Substitutions in a nanobody modelled against a COX assembly protein

The target was the COX assembly mitochondrial protein from Saccharomycetales: MSYRKEYDGVDLPTNPNMPVWVLTPKEEQVIFERWRAKTFARCDSLIKAYVECSNSYENPIDAMKKCEEANQRSLGCVAKYQTMEYLDQERDILIAEKKVKQKAYREKLKQAQAAKEV

The starting nanobody, numbered sequentially along its chain, was: EVKLVESGGGLVQPGGSLRLSCAASGFISGLDISGWYRQTPGKQRDLVADIFLGGITNYGDSVKGRFTISRDNTKNTVYLQMNSLKPEDTAVYYCARYLYLSGRRITYWGQGTQVTVSS

In silico complex, binder last:
């Protein structure tokens, strides 16, 4: 499963009369996936440093012991961004996307109805 | 270099319980997102449950209330407690661990363990 596919594949609301803030389970998953991905992106350099440290040791126990500081820095960074504030930002972004899609849908309906009555 | 070892699968009656375990070795100690996926023949792998840092969990709709994911970072092990099993839960269950690095999702998979629910 690709992160990019899920970003591109957000389904339209099933009922255009539903308020945009009423989210489906699929939309909640998109918000969580985006939140997780952005959290990692904000911490990318620290995570990269930990991964490089860990990969320099053949013995996993040595890697855990010798790379503990790099791991703790990565965990601290992720914890800093893994917050409700950042999750709410992703919710707002998705709701904004839904508003645009809903407006476009309503414009198409309006044009289709106008064409029928002329 | 990351190795995932699943255990706990098997044959069980409807209504029964199983506990799956997934132990990891390698560079990851609590940083990754850990989860369970399942696959039936002819279908794609579906999310069963995953767990993020701080214990934030996520469940597939068909297993909510019946399955519980948990994580023991001191043992680098993820568990799936499966209760009230139904024939529809029959599948190969895969442990997965993933993170994002440089804009890419990097995923490690286990070999899978068969769960069969039948009378």
């Amino acid at each position: 499963m690709s992160y990019r596919k899920e970003y591109d594949g957000v389904d339209l609301p099933t009922n255009p009369n539903m308020p945009v803030w009423v989210l489906t389970p699929k939309e909640e998953q998109v918000i969580f996936e985006r939140w997780r991905a952005k959290t990692f992106a904000r911490c990318d350099s620290l995570i990269k440093a930990y991964v490089e440290c860990s990969n320099s040791y053949e013995n996993p126990i040595d890697a855990m012991k010798k790379c503990e500081e790099a791991n703790q820095r990565s965990l601290g960074c992720v914890a800093k961004y893994q917050t409700m504030e950042y999750l709410d930002q992703e919710r707002d972004i998705l709701i904004a996307e839904k508003k645009v899609k809903q407006k476009a849908y309503r414009e198409k309906l309006k044009q289709a109805q106008a064409a029928k009555e002329v | 270099e990351v190795k995932l070892v699943e255990s706990g699968g098997g044959l069980v009656q409807p209504g029964g319980s199983l506990r799956l375990s997934c132990a990891a070795s390698g560079f990851i100690s609590g940083l990754d997102i850990s989860g369970w996926y399942r696959q039936t023949p002819g279908k794609q792998r579906d999310l069963v449950a995953d767990i993020f840092l701080g214990g934030i969990t996520n469940y597939g709709d068909s297993v909510k209330g019946r399955f519980t994911i948990s994580r023991d970072n001191t043992k680098n092990t993820v568990y799936l407690q499966m209760n009230s099993l139904k024939p529809e839960d029959t599948a190969v269950y895969y442990c997965a661990r993933y993170l994002y690095l440089s804009g890419r999702r990097i995923t490690y998979w286990g070999q899978g363990t068969q769960v069969t629910v039948s009378s």

All structures and outcomes described here were computational predictions, and binding was never measured.

The first design changed tyrosine 98 to phenylalanine in CDR3, where the tyrosine formed a hydrogen bond with the target's Arg36. It ranked lower than the starting nanobody. No reliable binding geometry emerged, but phenylalanine lacks only the hydroxyl, so loss of that bond was the likely cause.

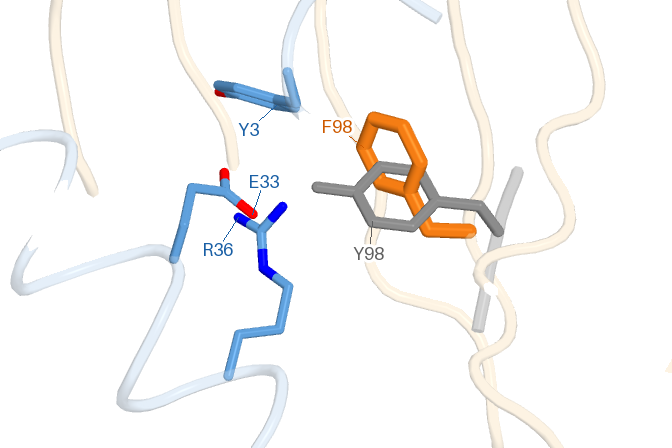
Tyrosine 98 (gray) to phenylalanine (orange), with the target's Tyr3, Glu33 and Arg36 (blue). Here and below, any dashes link polar atoms that lie close in one sampled model; the description keeps to bonds found in a majority of the models.

Leucine 99 to alanine, also made in the starting nanobody, shortened a CDR3 side chain that rested against the target's Phe40. Predicted affinity decreased sharply, and the variant could not be placed with confidence. A methyl group was probably too small to cover the aromatic ring as leucine had.

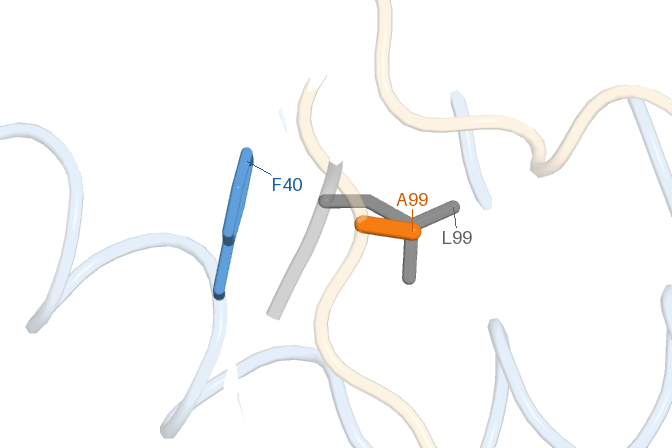
Leucine 99 to alanine, with the target's Phe40.

In CDR1, isoleucine 28 to lysine replaced a residue that had no consistent contact with the target. Predicted binding was essentially unchanged, and the substitution was not kept. The lysine only grazed the target's Tyr50, Asn55 and Met64, suggesting a tolerant position at the rim of the interface.

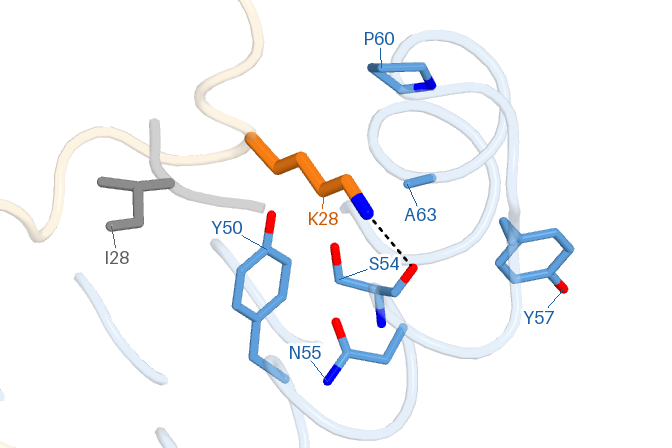
Isoleucine 28 to lysine, with target residues including Tyr50, Ser54 and Asn55.

Glycine 54 to histidine added a ring at a CDR2 position that lightly touched the target's Gln82. This design was inferior by the score to the starting nanobody. Its placement was uncertain, although the ring may have crowded the target or disturbed the loop.

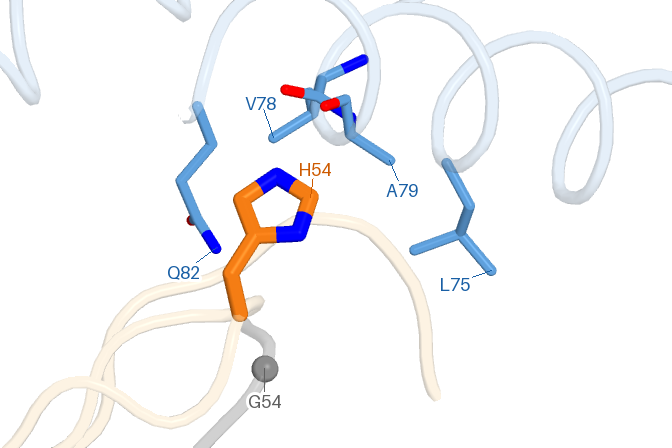
Glycine 54 to histidine, overlaid on the earlier pose, with the target's Leu75, Val78, Ala79 and Gln82.

Glycine 54 to asparagine put a smaller polar group at the same position beside the target's Gln82. Predicted binding was reduced, again without a dependable model of the complex. Together, the two results suggested that the loop needed either the small size of glycine or its backbone freedom.

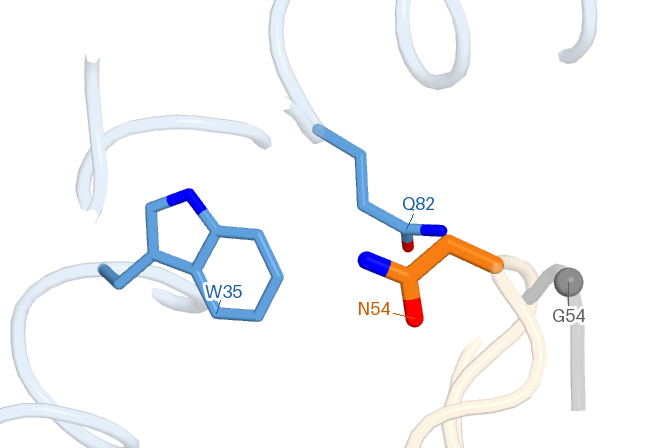
Glycine 54 to asparagine, overlaid on the earlier pose, with the target's Trp35 and Gln82.

Leucine 101 to tyrosine altered a CDR3 residue lying against the target's Ile47 and Lys48. The modelled interface deteriorated, leaving the starting nanobody as the best design so far. The new contacts could not be established, but a long, rigid ring may have fitted this helical surface less well than leucine.

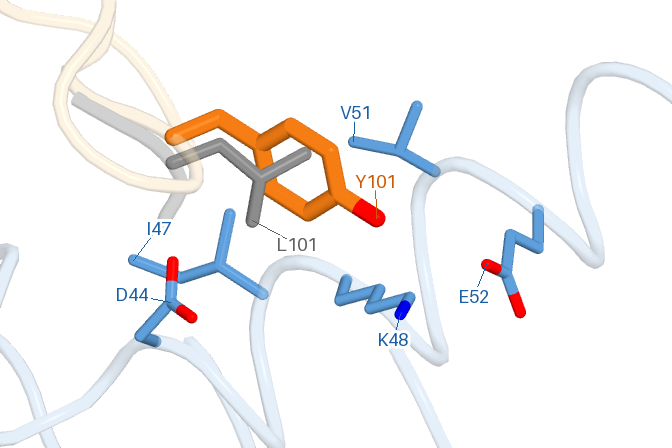
Leucine 101 to tyrosine, with target residues including Ile47, Lys48 and Val51.

Glycine 55 to aspartate introduced a charge at a CDR2 position with no lasting target contact. Predicted affinity increased, and this became the best design so far. The aspartate did not engage the target either. Elsewhere, the nanobody's Ser29 met the target's Tyr50, its Leu31 exchanged that tyrosine for the target's Val78, and its Asn58 lost a hydrogen bond to the target's Gln29. These shifts did not clearly explain the gain, which may have arisen indirectly through loop shape.

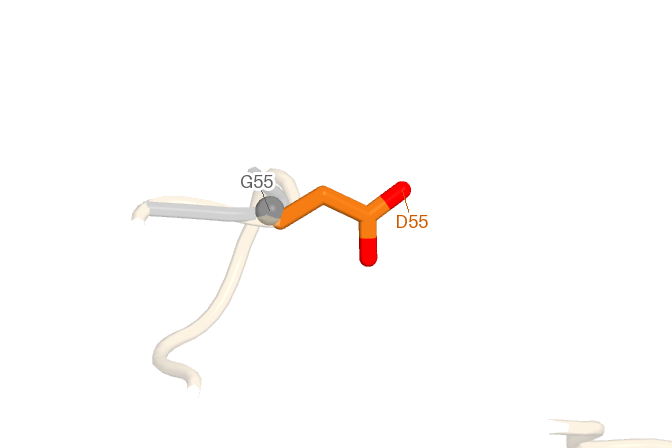
Glycine 55 to aspartate, with no target residue near enough to be drawn.

With Asp55 carried forward, arginine 105 to asparagine removed a positive charge in CDR3 that brushed the target's Glu33. The design ranked far lower and gave no trustworthy geometry. So slight a contact hardly accounted for the effect, although the arginine may have attracted the glutamate at a distance or supported the loop.

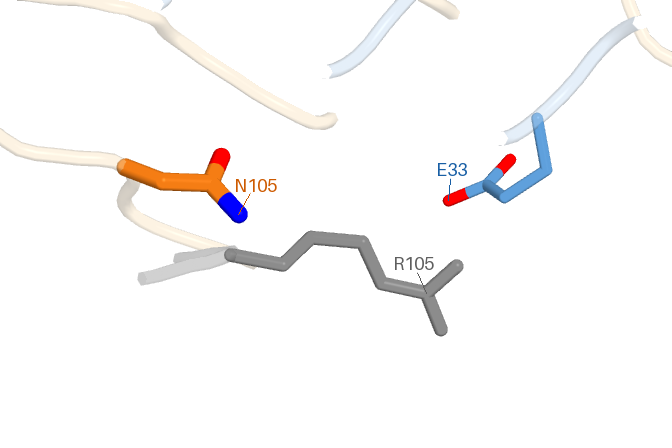
Arginine 105 to asparagine, overlaid on the earlier pose, with the target's Glu33.

Serine 102 to asparagine enlarged a CDR3 residue whose backbone formed a hydrogen bond with the target's Asp44. Predicted binding was greatly reduced, and the arrangement of the complex became uncertain. Asparagine could in principle make the same backbone bond, so its larger side chain may have hindered the close approach required.

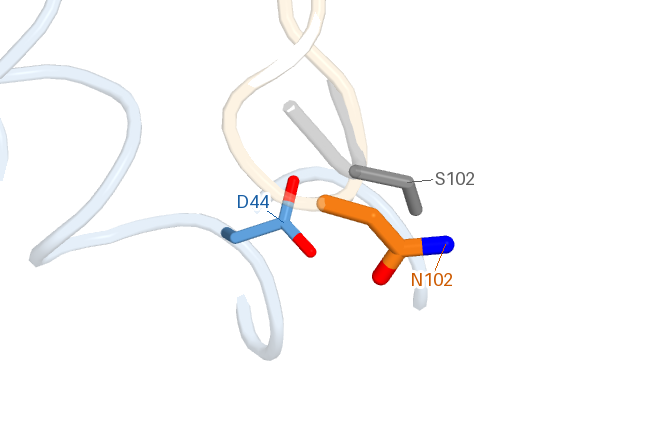
Serine 102 to asparagine, with the target's Asp44.

Aspartate 32 to leucine, again made in the Asp55 design, replaced a charged CDR1 residue that had no persistent target contact. The modelled interface improved markedly, and both substitutions were carried forward. Leu32 made no regular contact itself, but the nanobody's Ser102 gained a side-chain hydrogen bond to the target's Asp44, and its Leu31 returned from the target's Val78 to Tyr50. The nanobody's Phe52 and Tyr100 lost contact with the target's Arg36 and Ala37, respectively. The benefit appeared indirect, perhaps reflecting better packing within the nanobody or removal of an unfavorable charge.

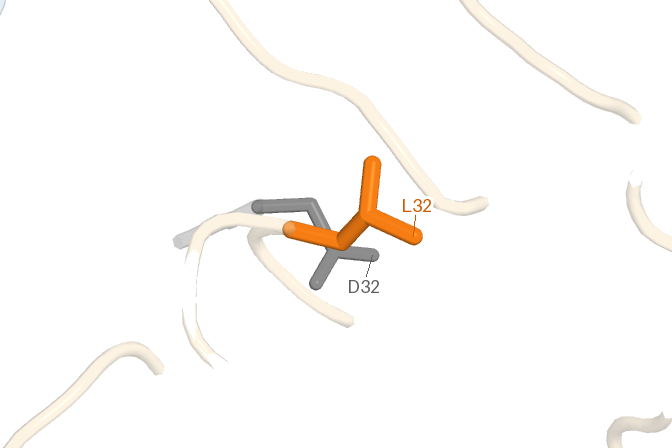
Aspartate 32 to leucine, with no target residue within drawing range.

Phenylalanine 27 to tryptophan enlarged a CDR1 ring that lay against the target's Tyr50 and Ser54. It ranked about level with the best design so far and was not retained. Tryptophan kept both contacts and formed hydrogen bonds to both residues, while the nanobody's Ile28 reached the target's Met64. The new bonds may have merely replaced bonds to water.

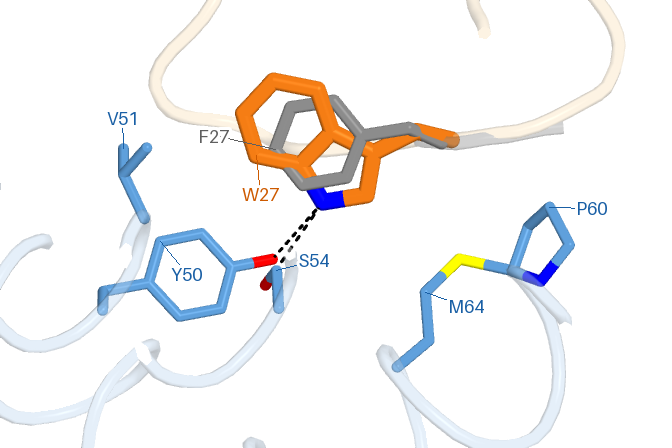
Phenylalanine 27 to tryptophan, with target residues including Tyr50, Ser54 and Met64.

Isoleucine 33 to glutamate placed an acid where CDR1 had pressed against the target's Arg36 and Phe40. Predicted affinity decreased steeply, and no binding mode could be assigned with confidence. Any attraction to the arginine was probably outweighed by the loss of nonpolar packing and the cost of burying a charge beside the phenylalanine.

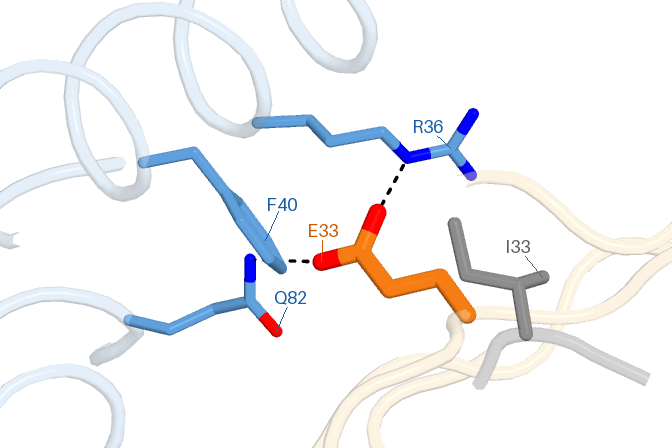
Isoleucine 33 to glutamate, with the target's Arg36, Phe40 and Gln82.

Leucine 31 to alanine trimmed a CDR1 side chain nestled among the target's Ile47, Tyr50, Ser74 and Leu75. By the score, the result was far inferior. Alanine only skimmed the target's Phe40, Leu75 and Val78, and renewed contact between the nanobody's Phe52 and the target's Arg36 did not compensate. The leucine had apparently filled a largely hydrophobic pocket between helices.

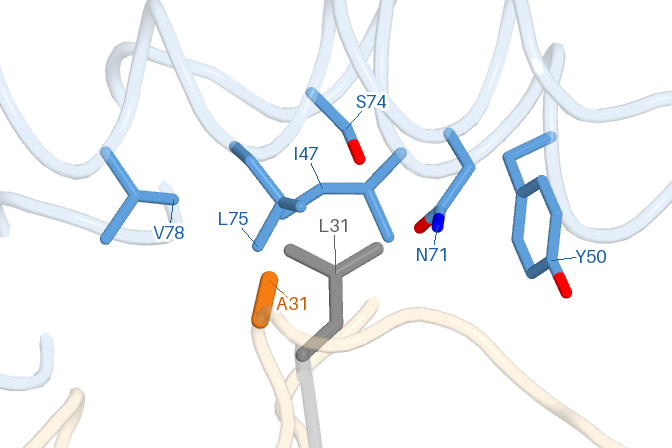
Leucine 31 to alanine, with target residues including Ile47, Tyr50, Ser74 and Leu75.

Leucine 101 to aspartate revisited the CDR3 residue that now contacted the target's Ile47, Lys48 and Val51. The modelled interface deteriorated severely, leaving no reliable picture of the contacts. Despite the nearby lysine, this patch seemed to prefer an aliphatic partner, consistent with the earlier result for tyrosine.

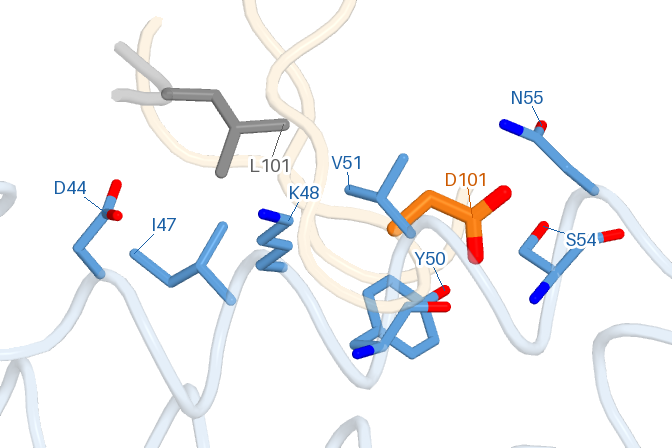
Leucine 101 to aspartate, overlaid on the earlier pose, with target residues including Asp44, Ile47, Lys48 and Val51.

Tyrosine 100 to valine removed a CDR3 ring that leaned on the target's Arg36 and Phe40. The design ranked lower. Valine retained only the Phe40 contact, while the nanobody's Leu99 and Phe27 lost their packing against the target's Phe40 and Ser54, respectively. The longer reach of tyrosine probably helped to seat the wider interface.

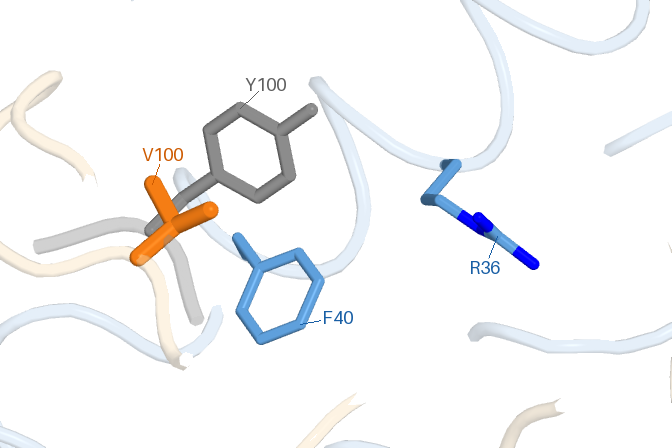
Tyrosine 100 to valine, with the target's Arg36 and Phe40.

Threonine 57 to isoleucine changed a CDR2 residue in marginal contact with the target's Phe32. Predicted affinity stayed about the same, so threonine was kept. Isoleucine found no stable partner, and the nanobody's Ser29 lost contact with the target's Tyr50. Added hydrophobicity presumably offered little where it did not meet the target.

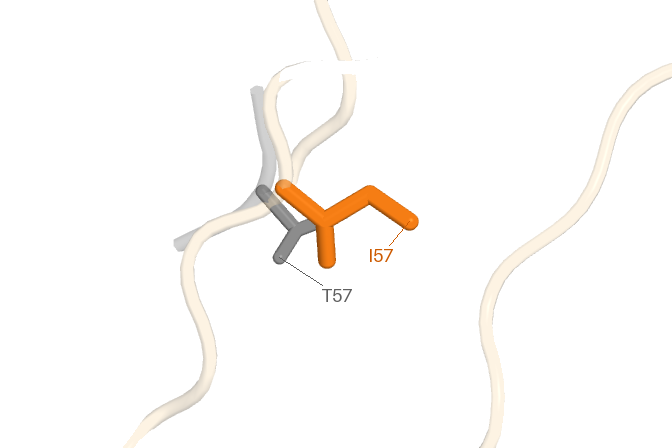
Threonine 57 to isoleucine, with no target residue close enough to be shown.

The best design overall combined glycine 55 to aspartate with aspartate 32 to leucine. It ranked far higher than the starting nanobody, although its interface was predicted with only moderate confidence. Its sequence was: EVKLVESGGGLVQPGGSLRLSCAASGFISGLLISGWYRQTPGKQRDLVADIFLGDITNYGDSVKGRFTISRDNTKNTVYLQMNSLKPEDTAVYYCARYLYLSGRRITYWGQGTQVTVSS

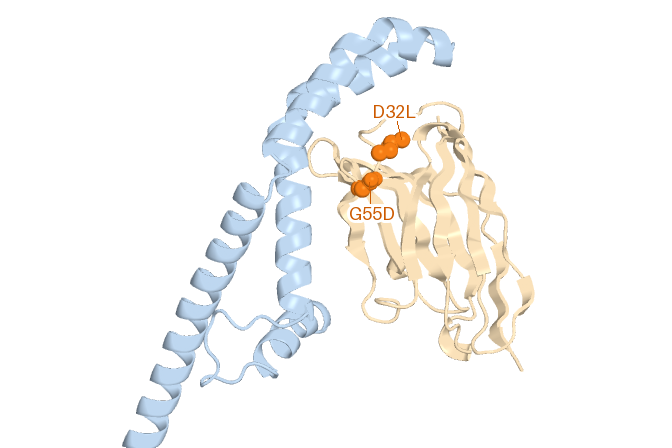
The final complex, with the target in pale blue, the nanobody in pale orange and the substituted side chains as orange spheres.

Overall, the predictions favored a binder that covered the target's helices with well-fitted nonpolar side chains. These were Leu31 in the pocket by the target's Tyr50 and Leu75; Ile33, Leu99 and the aromatic Tyr100 around the target's Phe40; and Leu101 against the target's Ile47, Lys48 and Val51. Either phenylalanine or tryptophan served at nanobody position 27. The nanobody's Phe52, Leu53 and Ile56 added packing, and its Asp50 formed a salt bridge with the target's Arg36, but these were never varied.

Among the nanobody's other residues, the predictions favored a small Ser102 beside the target's Asp44, retention of Gly54, Tyr98 and Arg105, and Leu32 and Asp55 outside the direct contacts. They disfavored shortening the central hydrophobic side chains, replacing them with acids even near a basic target residue, and adding bulk at positions 54, 101 or 102.